# Side-chain replacements in a minibinder against a ParB/Sulfiredoxin domain-containing protein

The starting design is a 64-residue minibinder whose three helices sit against a helix and neighbouring loops of its target, a ParB/Sulfiredoxin domain-containing protein.

Target sequence: MATETISVQWKDEPEEHDYPAAADYLELLAGPKIVRAVVDDLRAAPLSYKKAKDILRAARLELLPPENAHVRRDLIKINNGKSLSPILLVRGDFRTGTPLVIADGYHRVCAIHWADENIAIPAKIAALP

Starting binder: QPQSAADYRTMNNLLRRVARGEGLPFTRVTTFREMLNELSSLDAMGVNLEAYWGLADDLEDDDQ

Predicted starting complex, target first:
């Protein structure tokens, strides 16, 4: 039996539909003019790489289990060598205690964390408005 | 959040429900790799896993 390591394939950029999904979430946090500006910044942002464990800790979010349907689907993609999209983040502010916002990709972060908490995830990061 | 290994009891309860509903033998998983392989195998077979997990949100044991 061959020893296997978990390998993750990443797309070079988010899918176009990921930006409206992020906007829908961000509209719970800010008005539409601010959300549009943040989403525009996300579209223009370069990729940077952050560890799954650091993302969850900065966002103060729990690790969702493989029983979660979305985490499960992402785990299956990883196991089958399918590409995952980079995630969309809004930077927090440690001086005010504002946590990092995962505007899109929370379940992907959880799936990667289950695979290996130290795997770096490509992310587009916008500044906190 | 130090987590060395997942608790597979809940996952195996869900997998048991899938096996019963599909008329398949139950395959117990005890490691993360086994879980990934079983989930991927069921997905490749075209099993609609969400149908079983959606009903399983109450976490009741399958007694049928």
């Amino acid at each position: 039996m061959a020893t296997e390591t978990i390998s993750v394939q990443w797309k070079d950029e988010p899918e176009e539909h990921d930006y409206p999904a992020a906007a829908d979430y961000l509209e719970l946090l800010a008005g539409p003019k601010i959300v549009r500006a943040v989403v525009d910044d996300l579209r223009a942002a370069p990729l940077s790489y952050k560890k799954a464990k650091d993302i969850l800790r900065a966002a103060r979010l729990e690790l969702l289990p493989p029983e979660n349907a979305h985490v499960r689907r992402d785990l299956i993609k990883i196991n089958n060598g399918k590409s995952l999209s980079p995630i969309l983040l809004v930077r927090g502010d440690f001086r005010t205690g504002t946590p990092l916002v995962i505007a899109d990709g929370y379940h992907r972060v959880c799936a990667i964390h289950w695979a290996d908490e130290n795997i770096a995830i490509p992310a587009k990061i916008a500044a906190l408005p | 959040q130090p987590q060395s290994a997942a608790d597979y009891r809940t996952m195996n309860n869900l997998l048991r429900r899938v096996a019963r509903g599909e008329g398949l033998p139950f395959t117990r998983v005890t490691t993360f790799r086994e879980m990934l392989n079983e989930l991927s195998s069921l997905d490749a077979m075209g099993v609609n896993l969400e149908a079983y997990w959606g009903l399983a949100d109450d976490l009741e044991d399958d007694d049928q």

Binder helix 2 supplies most of the interface: F32 lies against target I6, L75, W114 and A115, while L36, L39, S40 and D43 follow the target helix bearing R72, I76 and N79. Helix 1 covers the target loop at P66 and E67, and helix 3 reaches target E67 and R72.

Every structure, gain and loss described here is computed rather than measured. Each design makes replacements in the parent, the best binder so far, and is compared with it.

## D43S

Binder D43, on helix 2, rests against target I76. With serine there, the design comes out behind in the prediction and has no reliable placement. Aspartate may offer reach or charge that serine lacks.

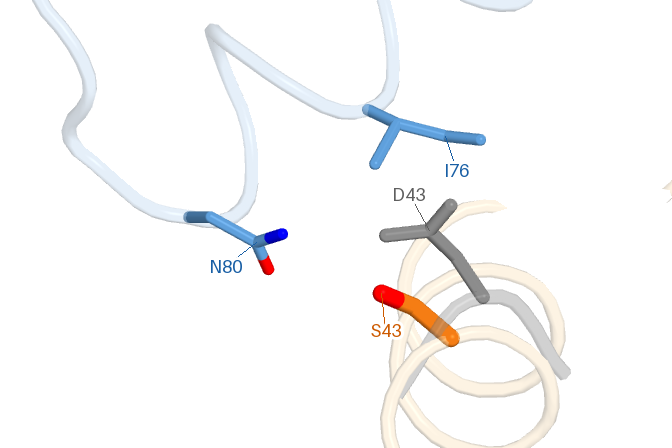
D43S overlaid on the parent's pose near target I76 and N80, with the old side chain gray, the new one orange and target residues blue. Each close-up shows one of several predicted models, with close polar atoms joined by dashes; the discussion ignores those that don't recur across predictions.

## Q1H/Q3V/M11H/L49D

Binder Q1 and Q3 only graze the target, whereas M11 lies against target P66 and E67, and L49 against target R72. The prediction puts this design behind, with its position uncertain. Losing the nonpolar contacts of M11 and L49 is a plausible cause, though neither is tested alone.

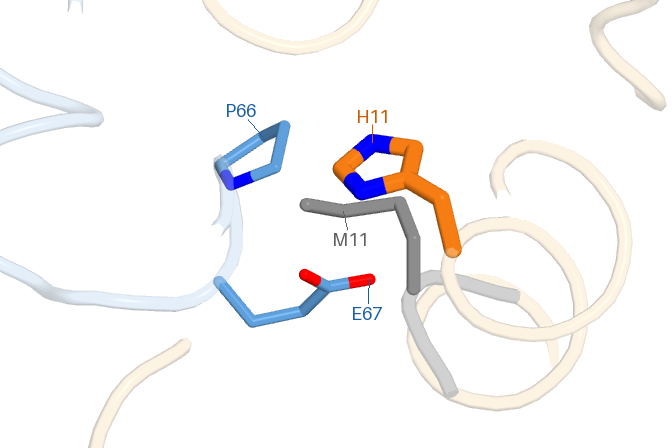
M11H beside target P66 and E67.

## M11W/F32L/L39D/W53F

Binder M11 and W53 both touch target E67, F32 occupies the patch around target L75 and W114, and L39 spans target R72 and I76. Together, the replacements come out far behind. No dependable complex is modelled; a smaller residue at 32 and a charge at 39 could both erode the hydrophobic centre.

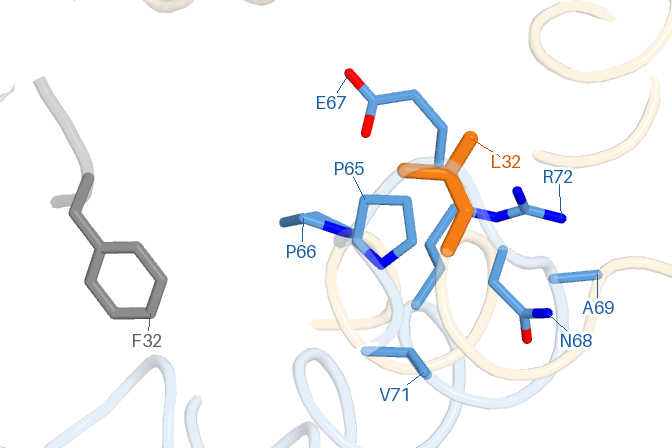
F32L overlaid on the parent's pose, with target P65 to A69, V71 and R72.

## D7E/L39K

Binder D7, on helix 1, has no lasting target contact, while L39 leans on target R72 and I76. This pair falls far behind in the prediction, without a settled pose. Lysine is the likelier culprit, since it would put positive charge beside an arginine where leucine offers nonpolar surface.

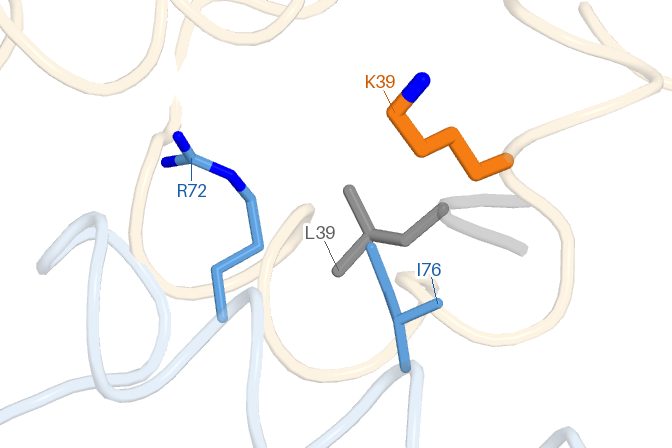
L39K overlaid on the parent's pose beside target R72 and I76.

## E50D

On helix 3, binder E50 brushes target A69, R72 and R73. Shortening it to aspartate comes out ahead in the prediction, and the replacement is carried forward. D50 forms a salt bridge with target R72. The charge is unchanged, so the gain probably comes from a better-placed carboxylate on a less flexible side chain.

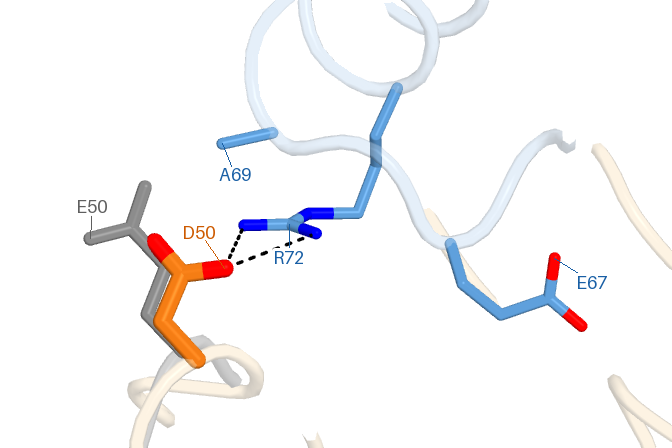
E50D near target E67, A69 and R72, with the old binder overlaid on the new pose.

## L14P/S40G

Binder L14 touches target E67, and S40 hydrogen-bonds to target N79. The design lands far behind its parent and cannot be placed with confidence. Proline and glycine both tend to destabilize helices, and glycine also removes the bonding hydroxyl.

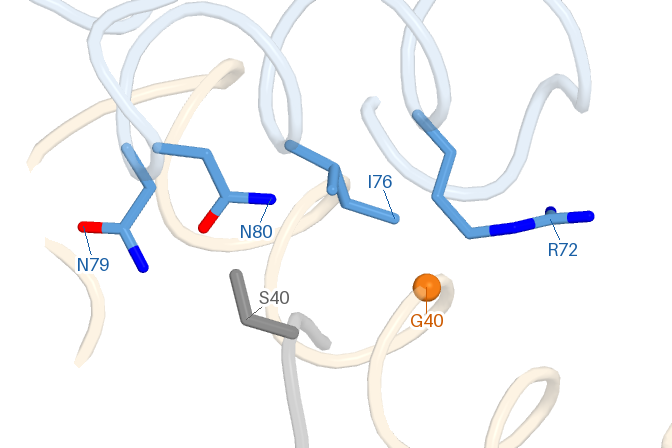
S40G overlaid on the parent's pose, with target R72, I76, N79 and N80.

## Q3P/W53D

Binder Q3, in the N-terminal loop, makes no regular contact in this parent, and W53, on helix 3, lies against target E67. The prediction places the pair far ahead, making this the new parent.

P3 now rests on target P66 and W114, and D53 forms a salt bridge with target R72 despite the like charge of target E67 nearby. Elsewhere, binder D7, L14 and S40 gain contacts with target P66, R72 and N80 respectively, while M11 loses its backbone hydrogen bond to target E67. Proline packing and charge pairing may both contribute; this design cannot separate them.

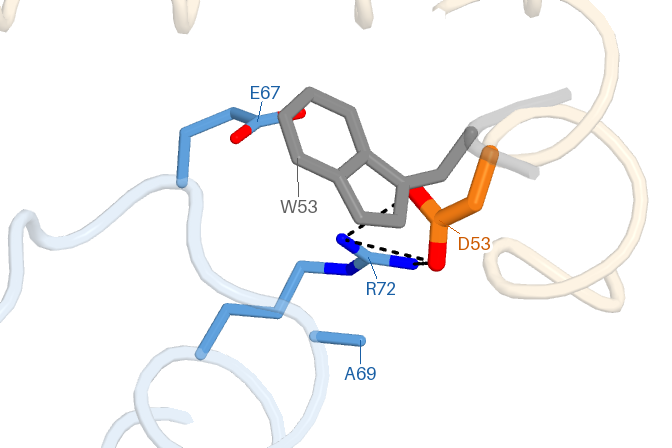
W53D near target E67, A69 and R72, with the old binder overlaid on the new pose.

## R33Q/L36F

Binder R33 pairs with target E4 and hydrogen-bonds to target N79, and L36 nestles against target L75 and N79. Replacing both leaves the design far behind in the prediction. Q33 holds no steady contact, and although F36 additionally reaches target I6 and I78, binder F32 loses I6. The missing salt bridge or crowding by the new ring may outweigh the added packing.

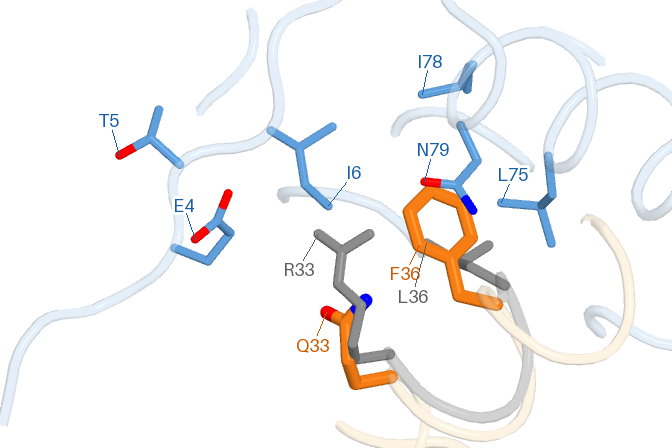
L36F and R33Q with target E4, T5, I6, L75, I78 and N79.

## Q1R/L36Y

Binder Q1 skims the surface around target W114 and E117, while L36 sits against target L75 and N79. This design comes out far behind, with no trustworthy pose. A second setback involving an aromatic residue at 36 suggests limited room there, although Q1R could contribute.

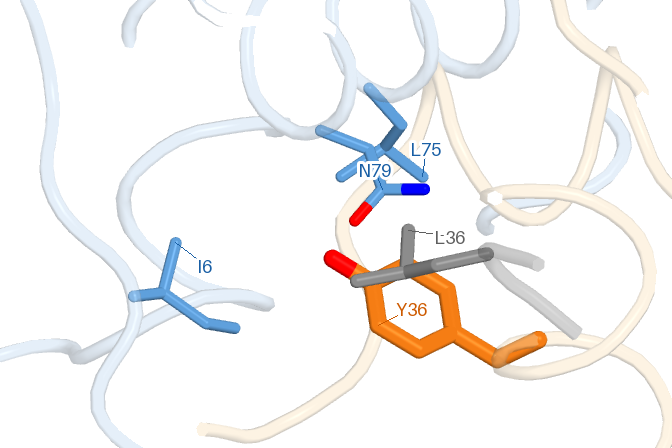
L36Y overlaid on the parent's pose near target I6, L75 and N79.

## T10H/R33K/L36D/D53M

Binder T10 grazes target E67, L36 covers target L75, and R33 and D53 form salt bridges with target E4 and R72 respectively. The combination is predicted far behind, and its placement is unresolved. A carboxylate against target L75 and the loss of the D53 bridge are both likely costs.

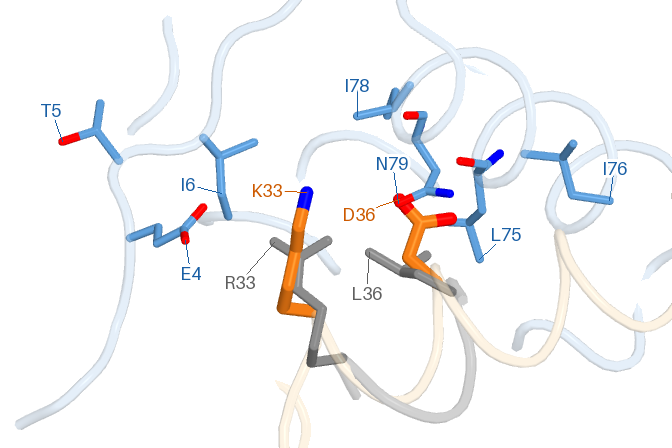
L36D and R33K among target E4, I6, L75, I76 and N79.

## F32Y/L39D

Binder F32 fills the nonpolar patch around target L75 and W114, and L39 meets target R72 and I76. Making both more polar puts the design far behind, without a convincing complex. Burying a hydroxyl or a carboxylate here probably costs more than either recovers, even with target R72 close by.

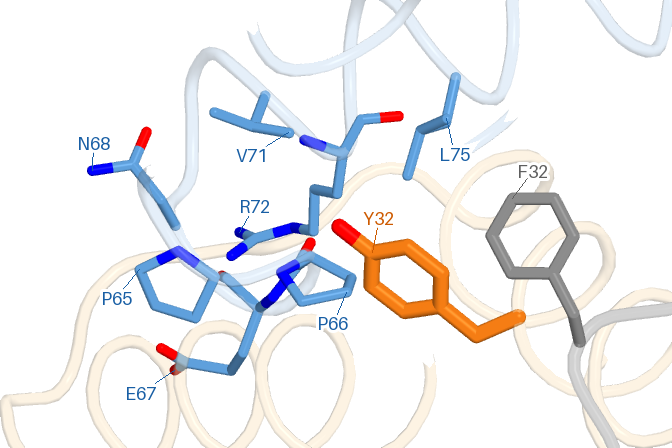
F32Y overlaid on the parent's pose, with target P65 to N68, V71, R72 and L75.

## M35Y

Binder M35, on helix 2, touches target P66. Tyrosine alone comes out far behind in the prediction. It keeps that contact, and binder D53 gains target A69, but P3 and D7 lose target P66 and M11 loses target E67. In this parent, the ring may displace its neighbours from the target loop.

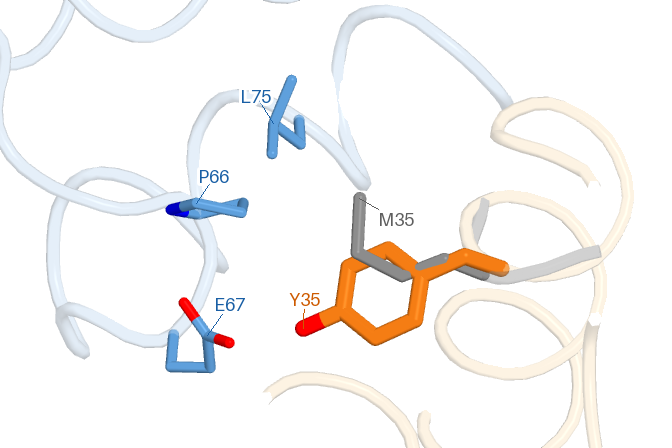
M35Y beside target P66, E67 and L75.

## D7M/D43V

Binder D7 rests on target P66, and D43 on target I76. The prediction leaves this pair far behind. Both new residues keep those partners and M7 adds target E67, yet P3 and M11 lose target P66 and L14 loses target E67. Disturbed packing around that loop may matter, but the contacts do not clearly explain so large a drop.

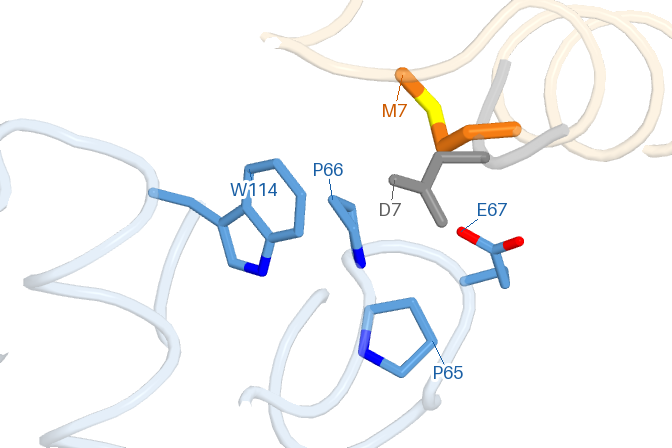
D7M with target P65, P66, E67 and W114.

## M11F/F32D/R33T/L36N

Binder M11 covers target P66 and E67, R33 pairs with target E4, and F32 and L36 share target L75. Here the design ends up far behind, with no reliable pose. Polar residues at 32 and 36 would strip helix 2 of much of its hydrophobic face, which is a likely cause.

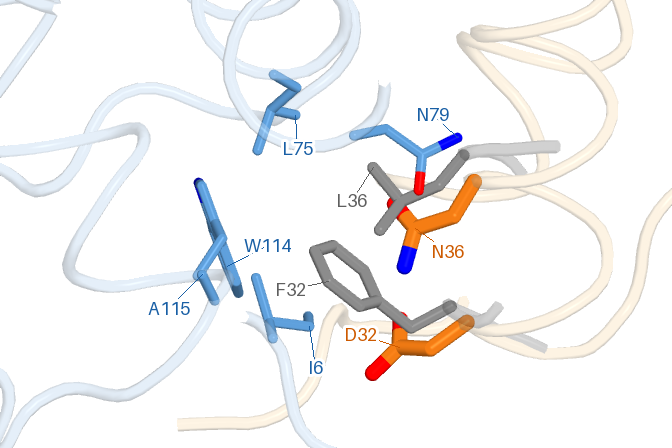
F32D and L36N overlaid on the parent's pose, with target I6, L75, N79, W114 and A115.

## M35I/L39F/D50S/D53Y

Binder M35 touches target P66, L39 lies against target R72 and I76, and D50 and D53 both pair with target R72, D50 also reaching R73. This set comes out far behind in the prediction, and its docking is uncertain. Removing both acids from the arginine patch probably hurts, as might extra bulk at 39.

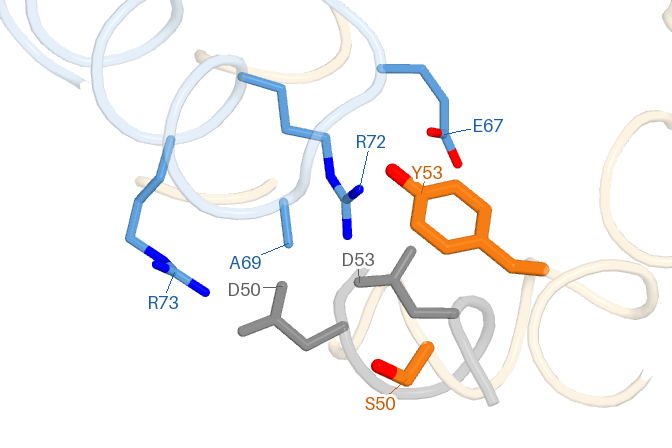
D53Y and D50S overlaid on the parent's pose near target E67, A69, R72 and R73.

## T10R/L24I/M35Y/E60D

Binder T10 only brushes target E67, M35 touches target P66, and the loop residues L24 and E60 have no lasting target contact. The design comes out ahead in the prediction, and all four replacements are kept.

R10 lies along target E67 and forms a salt bridge with it, while Y35 both touches target P66 and hydrogen-bonds to its backbone. Binder Q1 and F32 gain contacts with target E117 and P66 respectively. The contacts lost with M35Y alone are lost again, so the new interactions may compensate. Tyrosine's effect seems to depend on its surroundings, and no single replacement can take the credit.

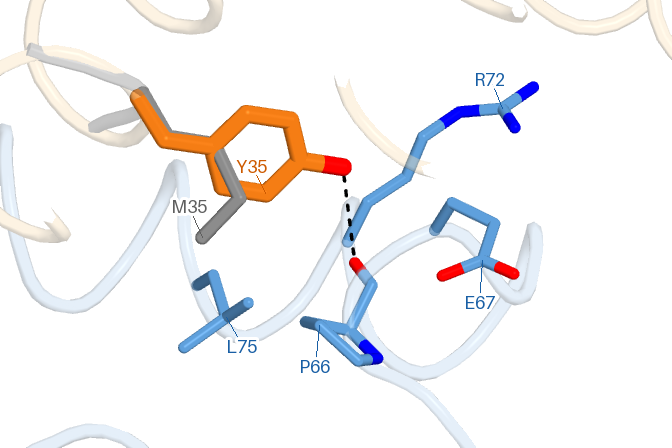
M35Y with target P66, E67, R72 and L75.

## Q3P/T10R/L24I/M35Y/E50D/W53D/E60D together

The best design overall carries these replacements and comes out far ahead of the start, with a confidently predicted interface.

Final binder: QPPSAADYRRMNNLLRRVARGEGIPFTRVTTFREYLNELSSLDAMGVNLDAYDGLADDLDDDDQ

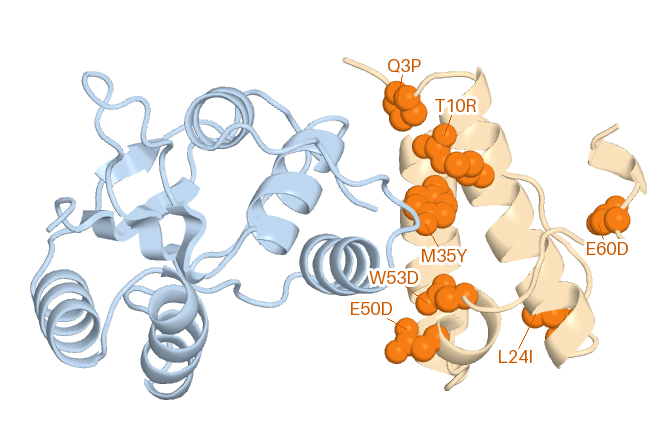
The whole final complex, with the target pale blue, the binder pale orange and side chains that differ from the start as orange spheres.

The predictions favor a hydrophobic face on binder helix 2, with phenylalanine at 32 and leucines at 36 and 39 covering target L75, I76 and W114. Along its edge, N37 and S40 hydrogen-bond to target N79, and aspartate is preferred to serine at 43. They also favor complementary charges on the flanks: aspartates at 50 and 53 facing the target's R72 and R73 patch and, less certainly, arginine at 10 facing target E67. Proline at 3 offers nonpolar surface to target W114, though it is never tested alone.

Designs are predicted to fare poorly with polar or charged residues at binder positions 32, 36 or 39, aromatic rings at 36 or 39, or helix breakers at 14 and 40, although all that evidence comes from combined replacements. Tyrosine at 35 is best avoided as a lone replacement, since it comes out ahead only in combination.